Designing a minibinder against a Leucothrix RelE/ParE family toxin

A site made of helices and the edge of a strand poses a mixed chemical problem. Its nonpolar patches need covering, its exposed backbone needs hydrogen-bond partners, and its charged groups are costly to take out of water. Here that site belongs to a type II toxin-antitoxin system RelE/ParE family toxin from Leucothrix, and the binder has 93 residues. All structures and binding effects are computed predictions that experiments have yet to test.

Target sequence: MEVRFTTPALTDLEELRSYLSTRSPSGLANVIRDIEATVKEIPGSINKGLRTPRDDVWEKISPKYQYRIPYYVRENIVYVLRVYHPRREPLNYEDIVNLT

Starting binder: MSKYEKFFELFLRILEGGEDIEDIEPKLSEEERKLMRELMDEAKEKYEKLPPSIRERLRSGGGKVSVPGEDDKTYTLEEIKFIFFYFFFSSRQ

The two are predicted to dock like this:
Amino acid sequence: MEVRFTTPALTDLEELRSYLSTRSPSGLANVIRDIEATVKEIPGSINKGLRTPRDDVWEKISPKYQYRIPYYVRENIVYVLRVYHPRREPLNYEDIVNLT
Amino acid sequence: MSKYEKFFELFLRILEGGEDIEDIEPKLSEEERKLMRELMDEAKEKYEKLPPSIRERLRSGGGKVSVPGEDDKTYTLEEIKFIFFYFFFSSRQ
């Protein structure tokens, strides 16, 4: 099962890169590894993570840095919708639906 | 190991050490330097194929904007890694 990132998810990741690259380069590396490991587990995981207000959208949480990774599955593809940290930017699930 | 995987590992090691490319470049073998140059060129080509709104966001350090019609594109993890690499090394030059 393939994993793909939406444009909003790419934007989230670029903001995270921009924020951390000068403040904590080693932290950025660790966050990237944490997010990557979490995303790669989605296709084979029995545990879908947390339910969201949207029936088709589930949310994984990266174990080390607590990034929230809402996703949905369509036609055997995992679509990562956002990658965000609650302390920086609260997620609006109405926006998630409009982005699919 | 593919050249892309080897190169991304190097990128993460630079980040983990907190070192700049100027500190790492003398420690690279000639083969590693050649690989880095080849992947910079490839990453530049991939960057140029991104939608204009995304390219502007990545250049400016991440102002967030969603442009209608351009939000339909999706990216693989490998594409994201190359975009991160390109901006990291380009901004250090």
């Amino acid at each position: 099962m393939e994993v793909r990132f939406t444009t909003p998810a790419l934007t989230d990741l670029e903001e995270l890169r921009s924020y951390l690259s000068t403040r904590s380069p080693s932290g950025l590396a660790n966050v990237i590894r944490d997010i990557e490991a979490t995303v790669k587990e989605i296709p084979g995981s029995i545990n879908k993570g947390l339910r969201t207000p949207r029936d088709d959208v589930w949310e994984k949480i990266s174990p080390k840095y607590q990034y929230r990774i809402p996703y949905y599955v369509r036609e055997n593809i995992v679509y990562v919708l956002r990658v965000y940290h609650p302390r920086r930017e609260p997620l609006n699930y109405e926006d998630i639906v409009n982005l699919t | 190991m593919s050249k892309y995987e080897k190169f991304f590992e190097l990128f993460l090691r630079i980040l983990e050490g907190g070192e700049d490319i100027e500190d790492i470049e003398p420690k690279l073998s000639e083969e590693e330097r050649k690989l880095m140059r080849e992947l910079m060129d490839e990453a530049k080509e991939k960057y140029e194929k991104l939608p204009p709104s995304i390219r502007e966001r990545l250049r400016s350090g991440g102002g967030k904007v969603s442009v209608p019609g351009e939000d339909d594109k999706t990216y693989t993890l490998e594409e994201i890694k190359f975009i991160f690499f390109y901006f990291f090394f380009s901004s250090r030059q």

At the start, the binder's first helix lays F8, L12 and L15 along the target helix carrying A29 and I32. A binder loop runs beside the target strand, with T74 at R4 and Y75 hydrogen-bonded backbone to backbone with F5. The binder's sixth helix reaches target F5, L10, L13, R17 and E36. Each step alters the working design, the best so far, and is compared with it. Changes are always in the binder.

Step 1, L77M/F87L, ranks better and becomes the working design. Both positions lie in the sixth helix. M77 keeps the leucine's contacts with target F5 and E36 but leaves K40, while L87 rests against target R17, which the phenylalanine only grazed. The smaller leucine may fit the arginine's hydrocarbon stem more easily, though either change could account for the gain.

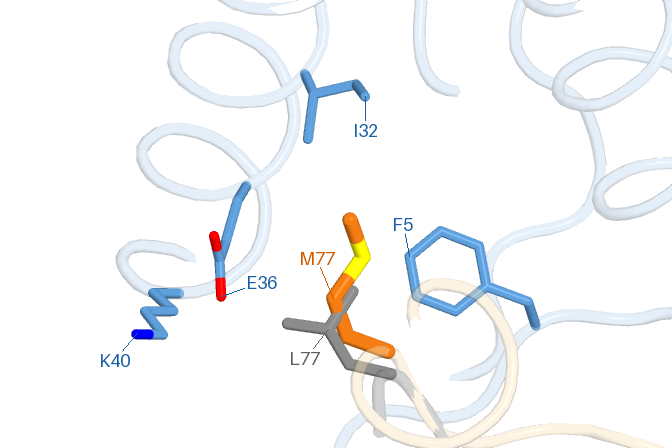
L77M, with the old side chain in gray, the new one in orange, and target F5, I32, E36 and K40 in blue. Each close-up shows one of several predicted models, with close polar atoms joined by dashes; the discussion ignores those that don't recur across predictions.

Step 2 tries K64R/E79W, and the ranking is essentially unchanged. The loop lysine forms a salt bridge with target E89, whereas the arginine only brushes T11 and E15. In the sixth helix, W79 gains a contact with target L10. Loss and gain may cancel, and neither change is kept.

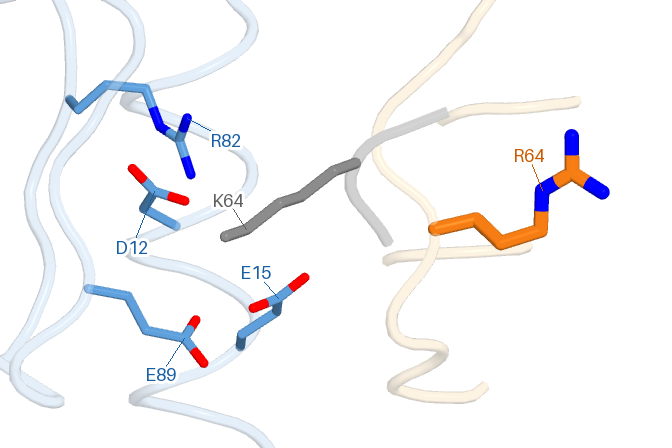
K64R near target D12, E15, R82 and E89.

With Y75F/I80P, step 3 ranks far worse. Y75 had lain against target T7 and L10, and I80 against F5, L10 and L13, but the variant cannot be placed reliably. Proline lacks the amide hydrogen a helix needs, so a disrupted sixth helix is a plausible cause. The effect of removing the tyrosine hydroxyl cannot be separated from it.

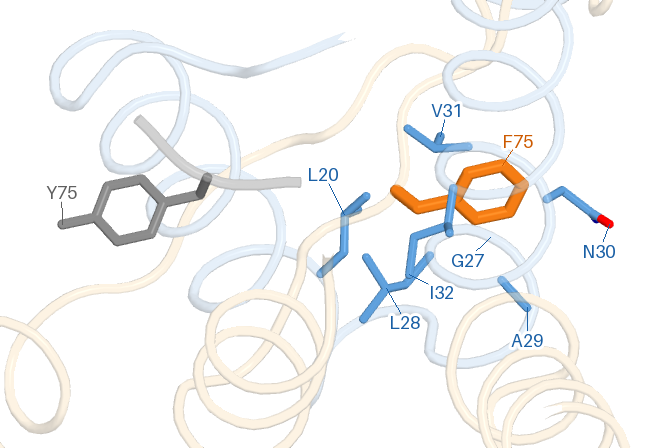
Y75F, overlaid on the earlier design's pose, with target L20, L28, A29, I32 and neighbors.

Step 4, L12D/Y75V, is expected to be a weaker binder. D12 forms a salt bridge with target R33 but gives up the leucine's packing on A29 and R33. V75 keeps the backbone bond to target F5 and the contact with L10, yet no longer reaches T7. An exposed ion pair probably repays little of the lost packing.

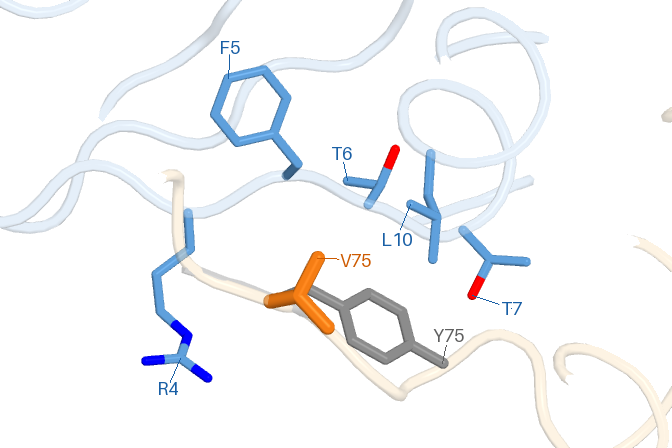
Y75V beside target R4, F5, T6, T7 and L10.

L58A/F84M, in step 5, ranks about level with the working design and is set aside. A58, in the fourth helix, no longer packs against target E14. M84 keeps target R17 and trades L13 and E14 for I32. The binder shifts, bringing its F8 and F11 onto I32 as well, which may compensate.

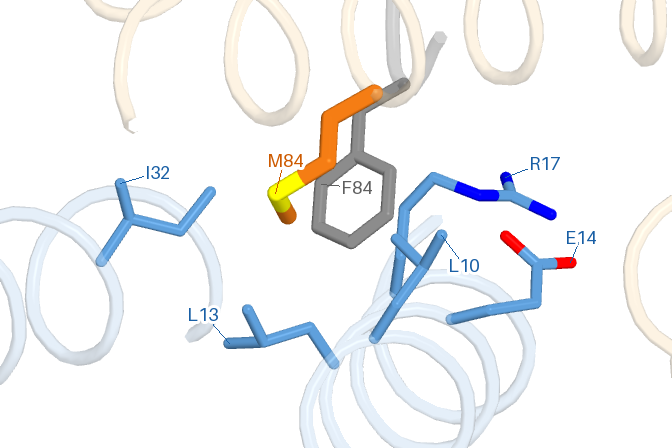
F84M among target L10, L13, E14, R17 and I32.

Step 6 makes G63M/Y75W/F84N and ranks worse. M63, in a loop, finds no lasting partner. W75 preserves the backbone bond, packs against target F5 and L10, and hydrogen-bonds to T7. N84 retains only target R17, and binder I80 loses its contact with L13. A polar amide is a poor cover for leucine, so position 84 is a reasonable suspect.

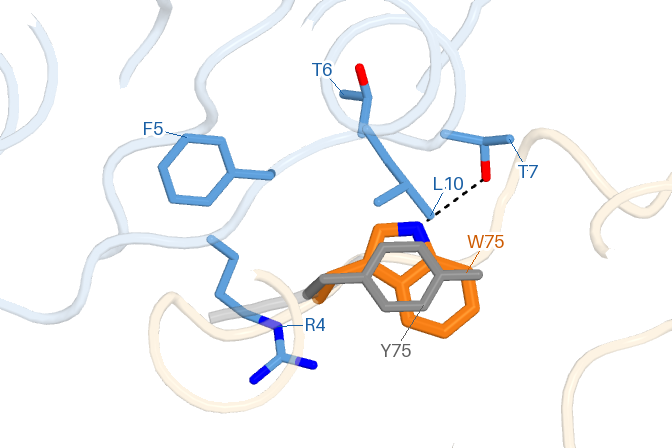
Y75W beside target R4, F5, T6, T7 and L10.

In step 7, G61Y/Y75H/F84W ranks far worse, and no dependable arrangement of the complex emerges. The changes enlarge a loop glycine close to target E14 and E15, shrink the ring lying on T7 and L10, and put a bulkier ring by L13. Crowding is possible, but there are no trustworthy new contacts to show it.

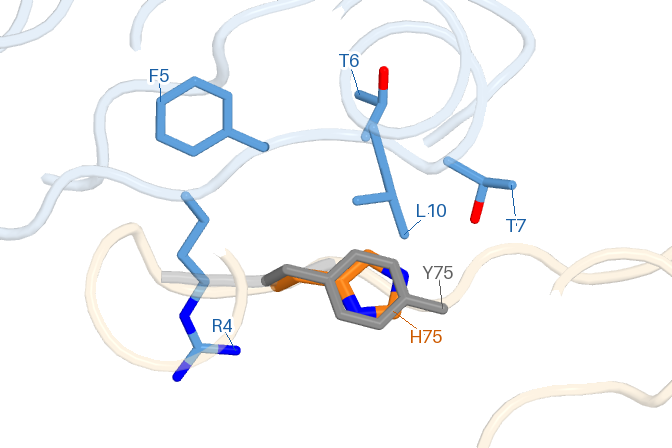
Y75H with target R4, F5, T6, T7 and L10.

Step 8, L15I/L87S, leaves the ranking much as it was and is not adopted. I15 still covers target P25, L28 and A29, although the backbone hydrogen bond to S26 disappears. S87 still touches target R17. The first position appears to accept a similar aliphatic shape, and the second a smaller side chain.

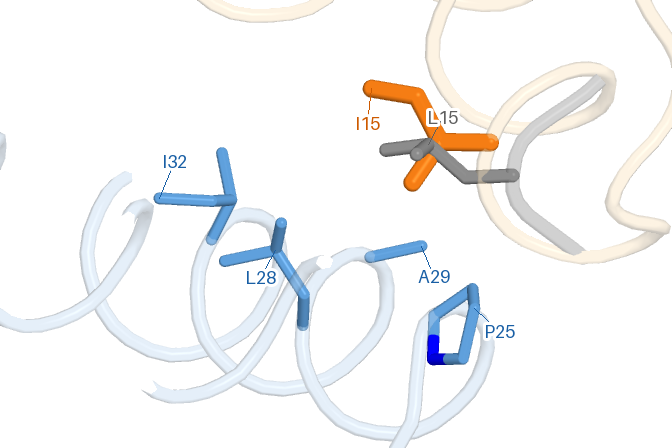
L15I against target P25, L28, A29 and I32.

Step 9 combines L58H/T74E/K81Y and is expected to be a weaker binder. H58 loses target E14. E74 replaces the threonine's hydrogen bonds to target R4 with a salt bridge and lets go of F5. In the sixth helix, Y81 exchanges a salt bridge with target E36 for hydrogen bonds to E36 and K40. With so many trades, the cost cannot be assigned to one change.

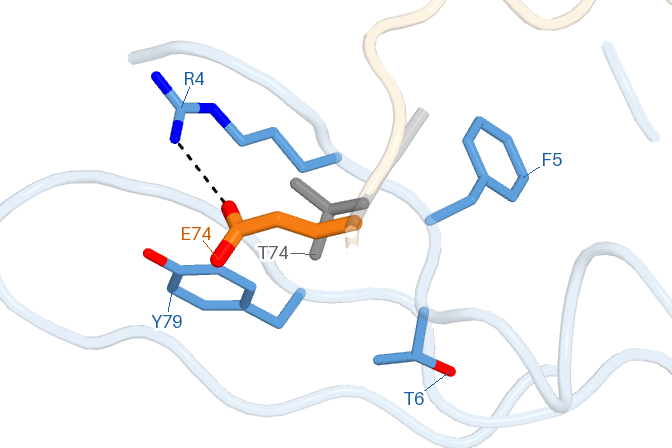
T74E near target R4, F5, T6 and Y79.

G18A/K73Q ranks better in step 10, and both loop changes are carried forward. Residue 18 has no persistent target contact before or after. Q73 keeps the hydrogen bond to target T7 and adds one between the backbones, while binder K64 loses its salt bridge to E89. A better-seated loop may help, as may alanine's restriction of the backbone, but the contacts explain little.

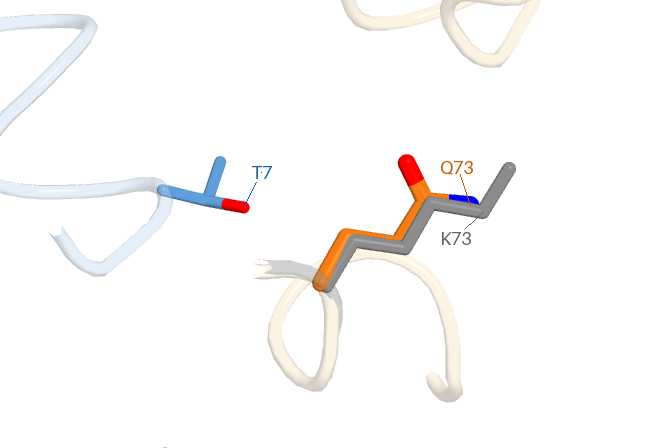
K73Q beside target T7.

Step 11, S66Y/D71L/F84L, is expected to be a stronger binder and becomes the working design. Y66 reaches from its loop onto target T7 and P8, where serine made no regular contact. L71, in the fifth helix, meets target L99, and L84 keeps the phenylalanine's contacts with L13, E14 and R17. Binder Y75 also gains a hydrogen bond to T7. Broader nonpolar coverage is a likely reason, with the credit unresolved among the three changes.

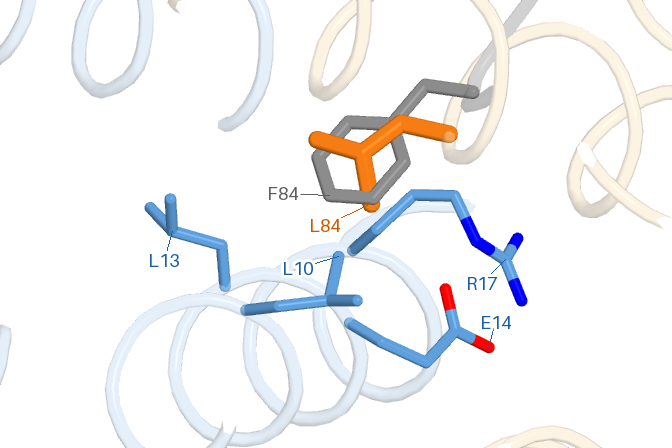
F84L among target L10, L13, E14 and R17.

Step 12 makes G69E/T74E, which ranks better and is retained. E69, in the fifth helix, stays clear of the target, as the glycine did. E74 again trades hydrogen bonds for a salt bridge to target R4, and binder Y75 and T76 now settle against F5 and R4. Since T74E also appears in step 9, that earlier loss may stem from its companion changes or the different background.

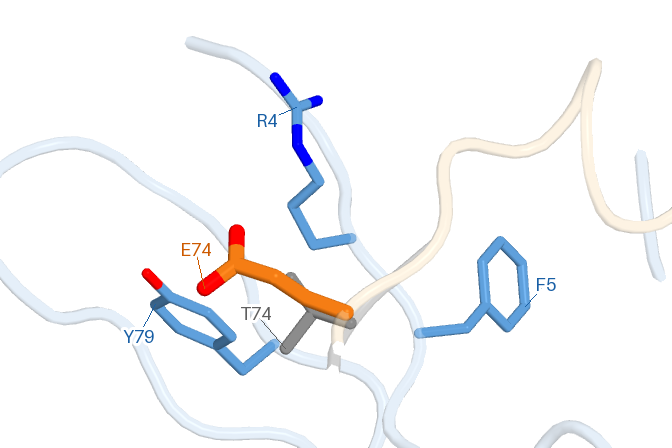
T74E with target R4, F5 and Y79.

I54W/Y75L, in step 13, ranks far worse. W54, in the fourth helix, extends from target T7 onto P8. L75 keeps the backbone bond and the contact with target L10, but loses the packing on F5, T6 and T7 and the hydrogen bond to T7. The binder moves, pulling R57 and L58 off target T11 and E14. Either the missing ring or the added bulk could displace it.

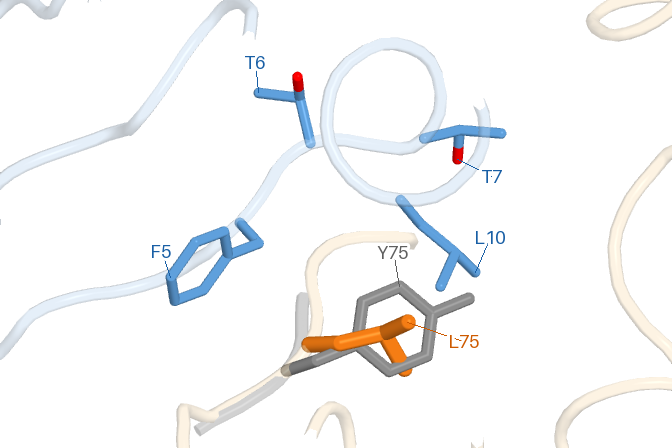
Y75L beside target F5, T6, T7 and L10.

Step 14, L58S/L87W, is expected to be a much weaker binder. L58 by now covers target L10, T11 and E14, whereas serine merely skims E15. W87 rests on target R17 instead of E14. The binder repositions, and its Y66 leaves T7 and P8. Alanine at 58 was tolerated in an earlier background, so the cause may be serine's polarity, tryptophan's size or a greater reliance on L58.

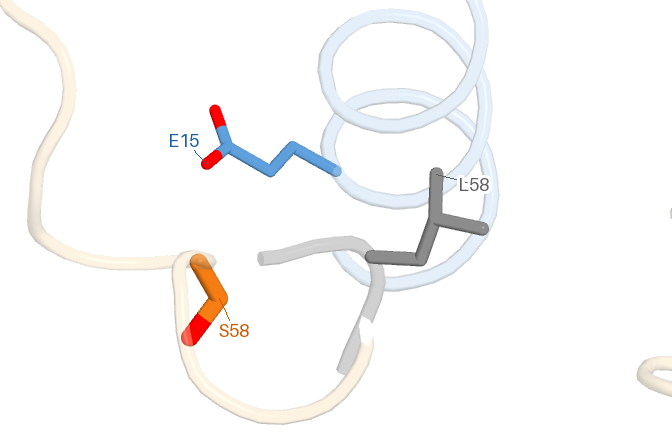
L58S near target E15, with the old binder overlaid on the new pose.

With A18Y/Y66M/L71Y, step 15 ranks worse. M66 keeps target P8 but loses the tyrosine's packing on T7 and its hydrogen bond to T11. Y71 gives up the leucine's contact with P8, and Y18 finds no partner. The new rings contribute no lasting contact, and thinner coverage around T7 and P8 probably matters.

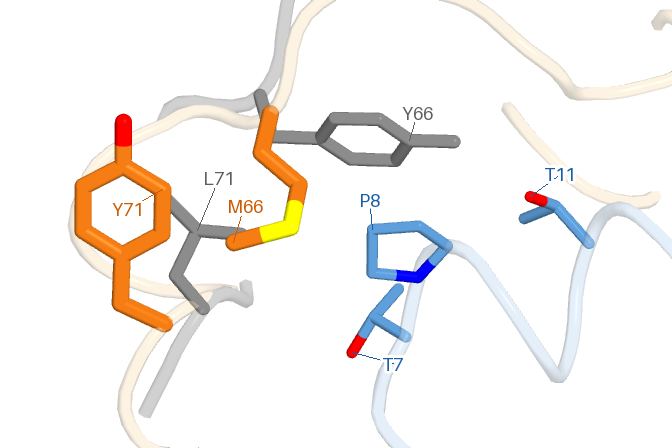
Y66M and L71Y near target T7, P8 and T11.

Step 16, Y66H/E74T/K81M, also ranks worse. H66 scarcely reaches target P8 and loses T7 and T11. T74 returns to hydrogen bonding with target R4 in place of the salt bridge, and M81 leaves E36 for I32. The result is consistent with a preference for Y66 and E74, without isolating either.

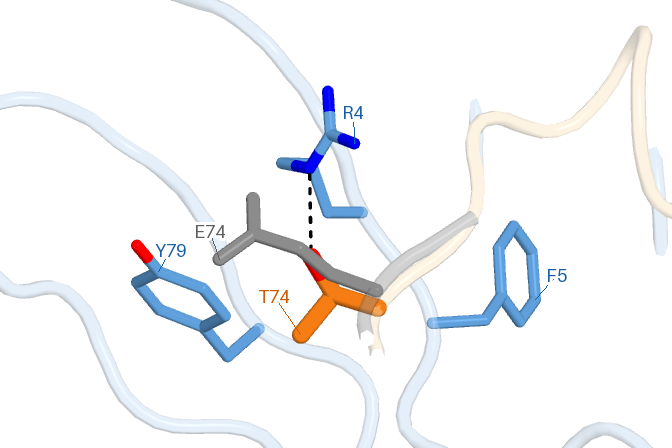
E74T with target R4, F5 and Y79.

In step 17, L15F/E74A/L87Y is expected to be a far weaker binder. F15 holds target P25 and the backbone bond to S26 but loses L28 and A29. A74 cannot pair with target R4 by charge, and Y87 only grazes E14 and R17. The binder shifts, suggesting that the rigid rings fit poorly where leucines sat, though the lost salt bridge may contribute.

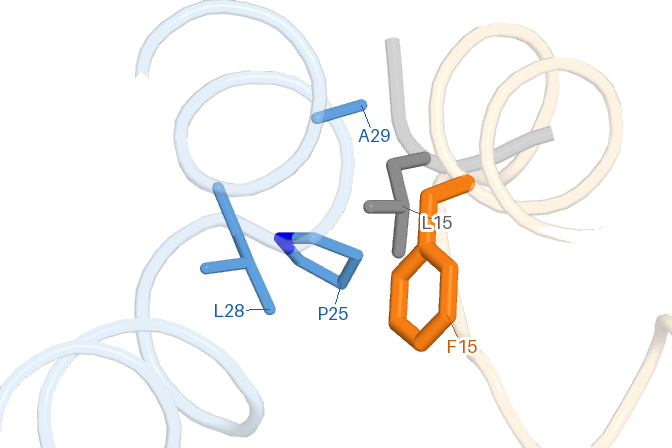
L15F against target P25, L28 and A29.

Step 18, F8L/I80V/K81L, ranks better and becomes the working design. L8 lies against target E36 rather than I32, and V80 keeps F5 and L10. L81 makes only light contact, giving up the salt bridge to target E36 but also removing a positive charge near K40. Binder F11 takes over I32, and Y4 and S91 gain hydrogen bonds to E36 and R17. Since K81M removed the same charge in a weaker variant, this wider repacking may be what helps.

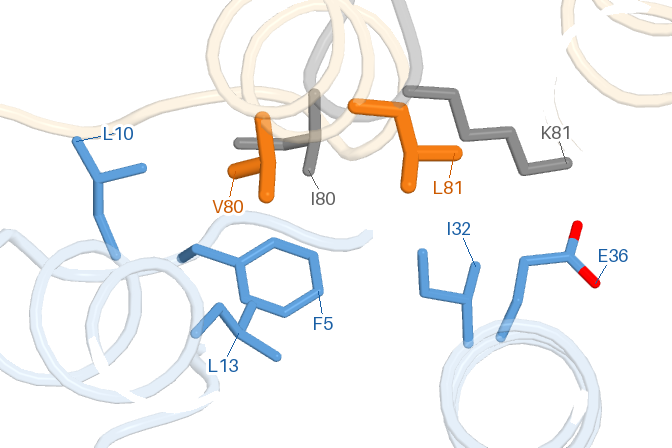
I80V and K81L with target F5, L10, L13, I32 and E36.

L8V/Q73T, in step 19, ranks worse. The shorter V8 slips back from target E36, while T73, like the glutamine by this stage, only brushes F5, T6 and T7. Distant hydrogen bonds from binder S91 and R92 to target R17 and S21 vanish. Valine's shorter reach and lower helix propensity could be responsible.

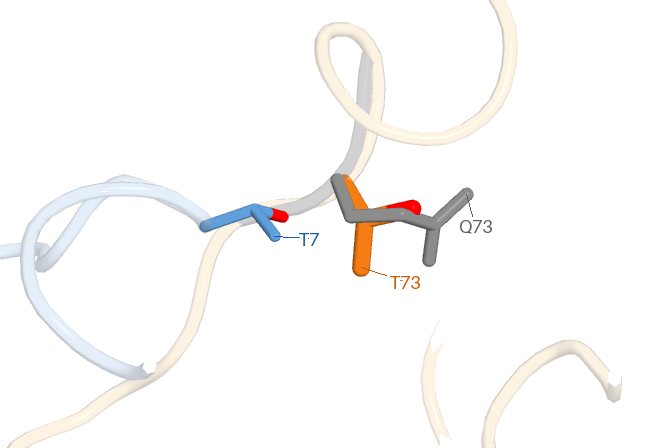
Q73T beside target T7.

The best design overall comes from step 18. It carries F8L/G18A/S66Y/G69E/D71L/K73Q/T74E/L77M/I80V/K81L/F84L/F87L, ranks far better than the start, and has a confidently predicted interface.

Final binder: MSKYEKFLELFLRILEGAEDIEDIEPKLSEEERKLMRELMDEAKEKYEKLPPSIRERLRSGGGKVYVPEELDQEYTMEEVLFILFYLFFSSRQ

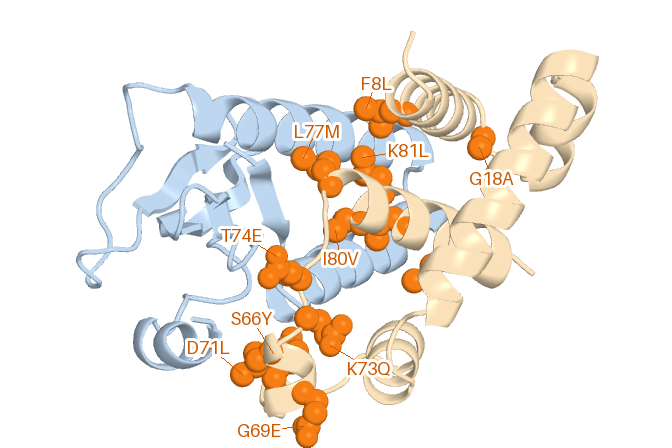
The final complex, with the target pale blue, the binder pale orange, and side chains that differ from the start as orange spheres.

Because the changes come in groups, the preferences at single positions are inferences. At the target's strand edge, the predictions favor a backbone hydrogen bond to F5 from binder position 75, with a tyrosine there to span F5, T6, T7 and L10. Every variant replacing it ranks lower. Next to it they favor glutamate at 74 opposite target R4, and tyrosine at 66 with leucine at 71 around target P8.

Along the target helices, the predictions favor mostly aliphatic side chains of moderate size: binder L12 and L15 over A29 and its neighbors, L8 and M77 at E36, V80 on F5 and L10, and L58, L84 and L87 around E14. Binder F11 covers I32, while E16, Y4 and S91 supply polar partners for target R33, E36 and R17. The predictions disfavor variants with proline in the sixth helix, large rings at 15 or 87, or polar residues replacing the nonpolar ones at 12, 58 and 84.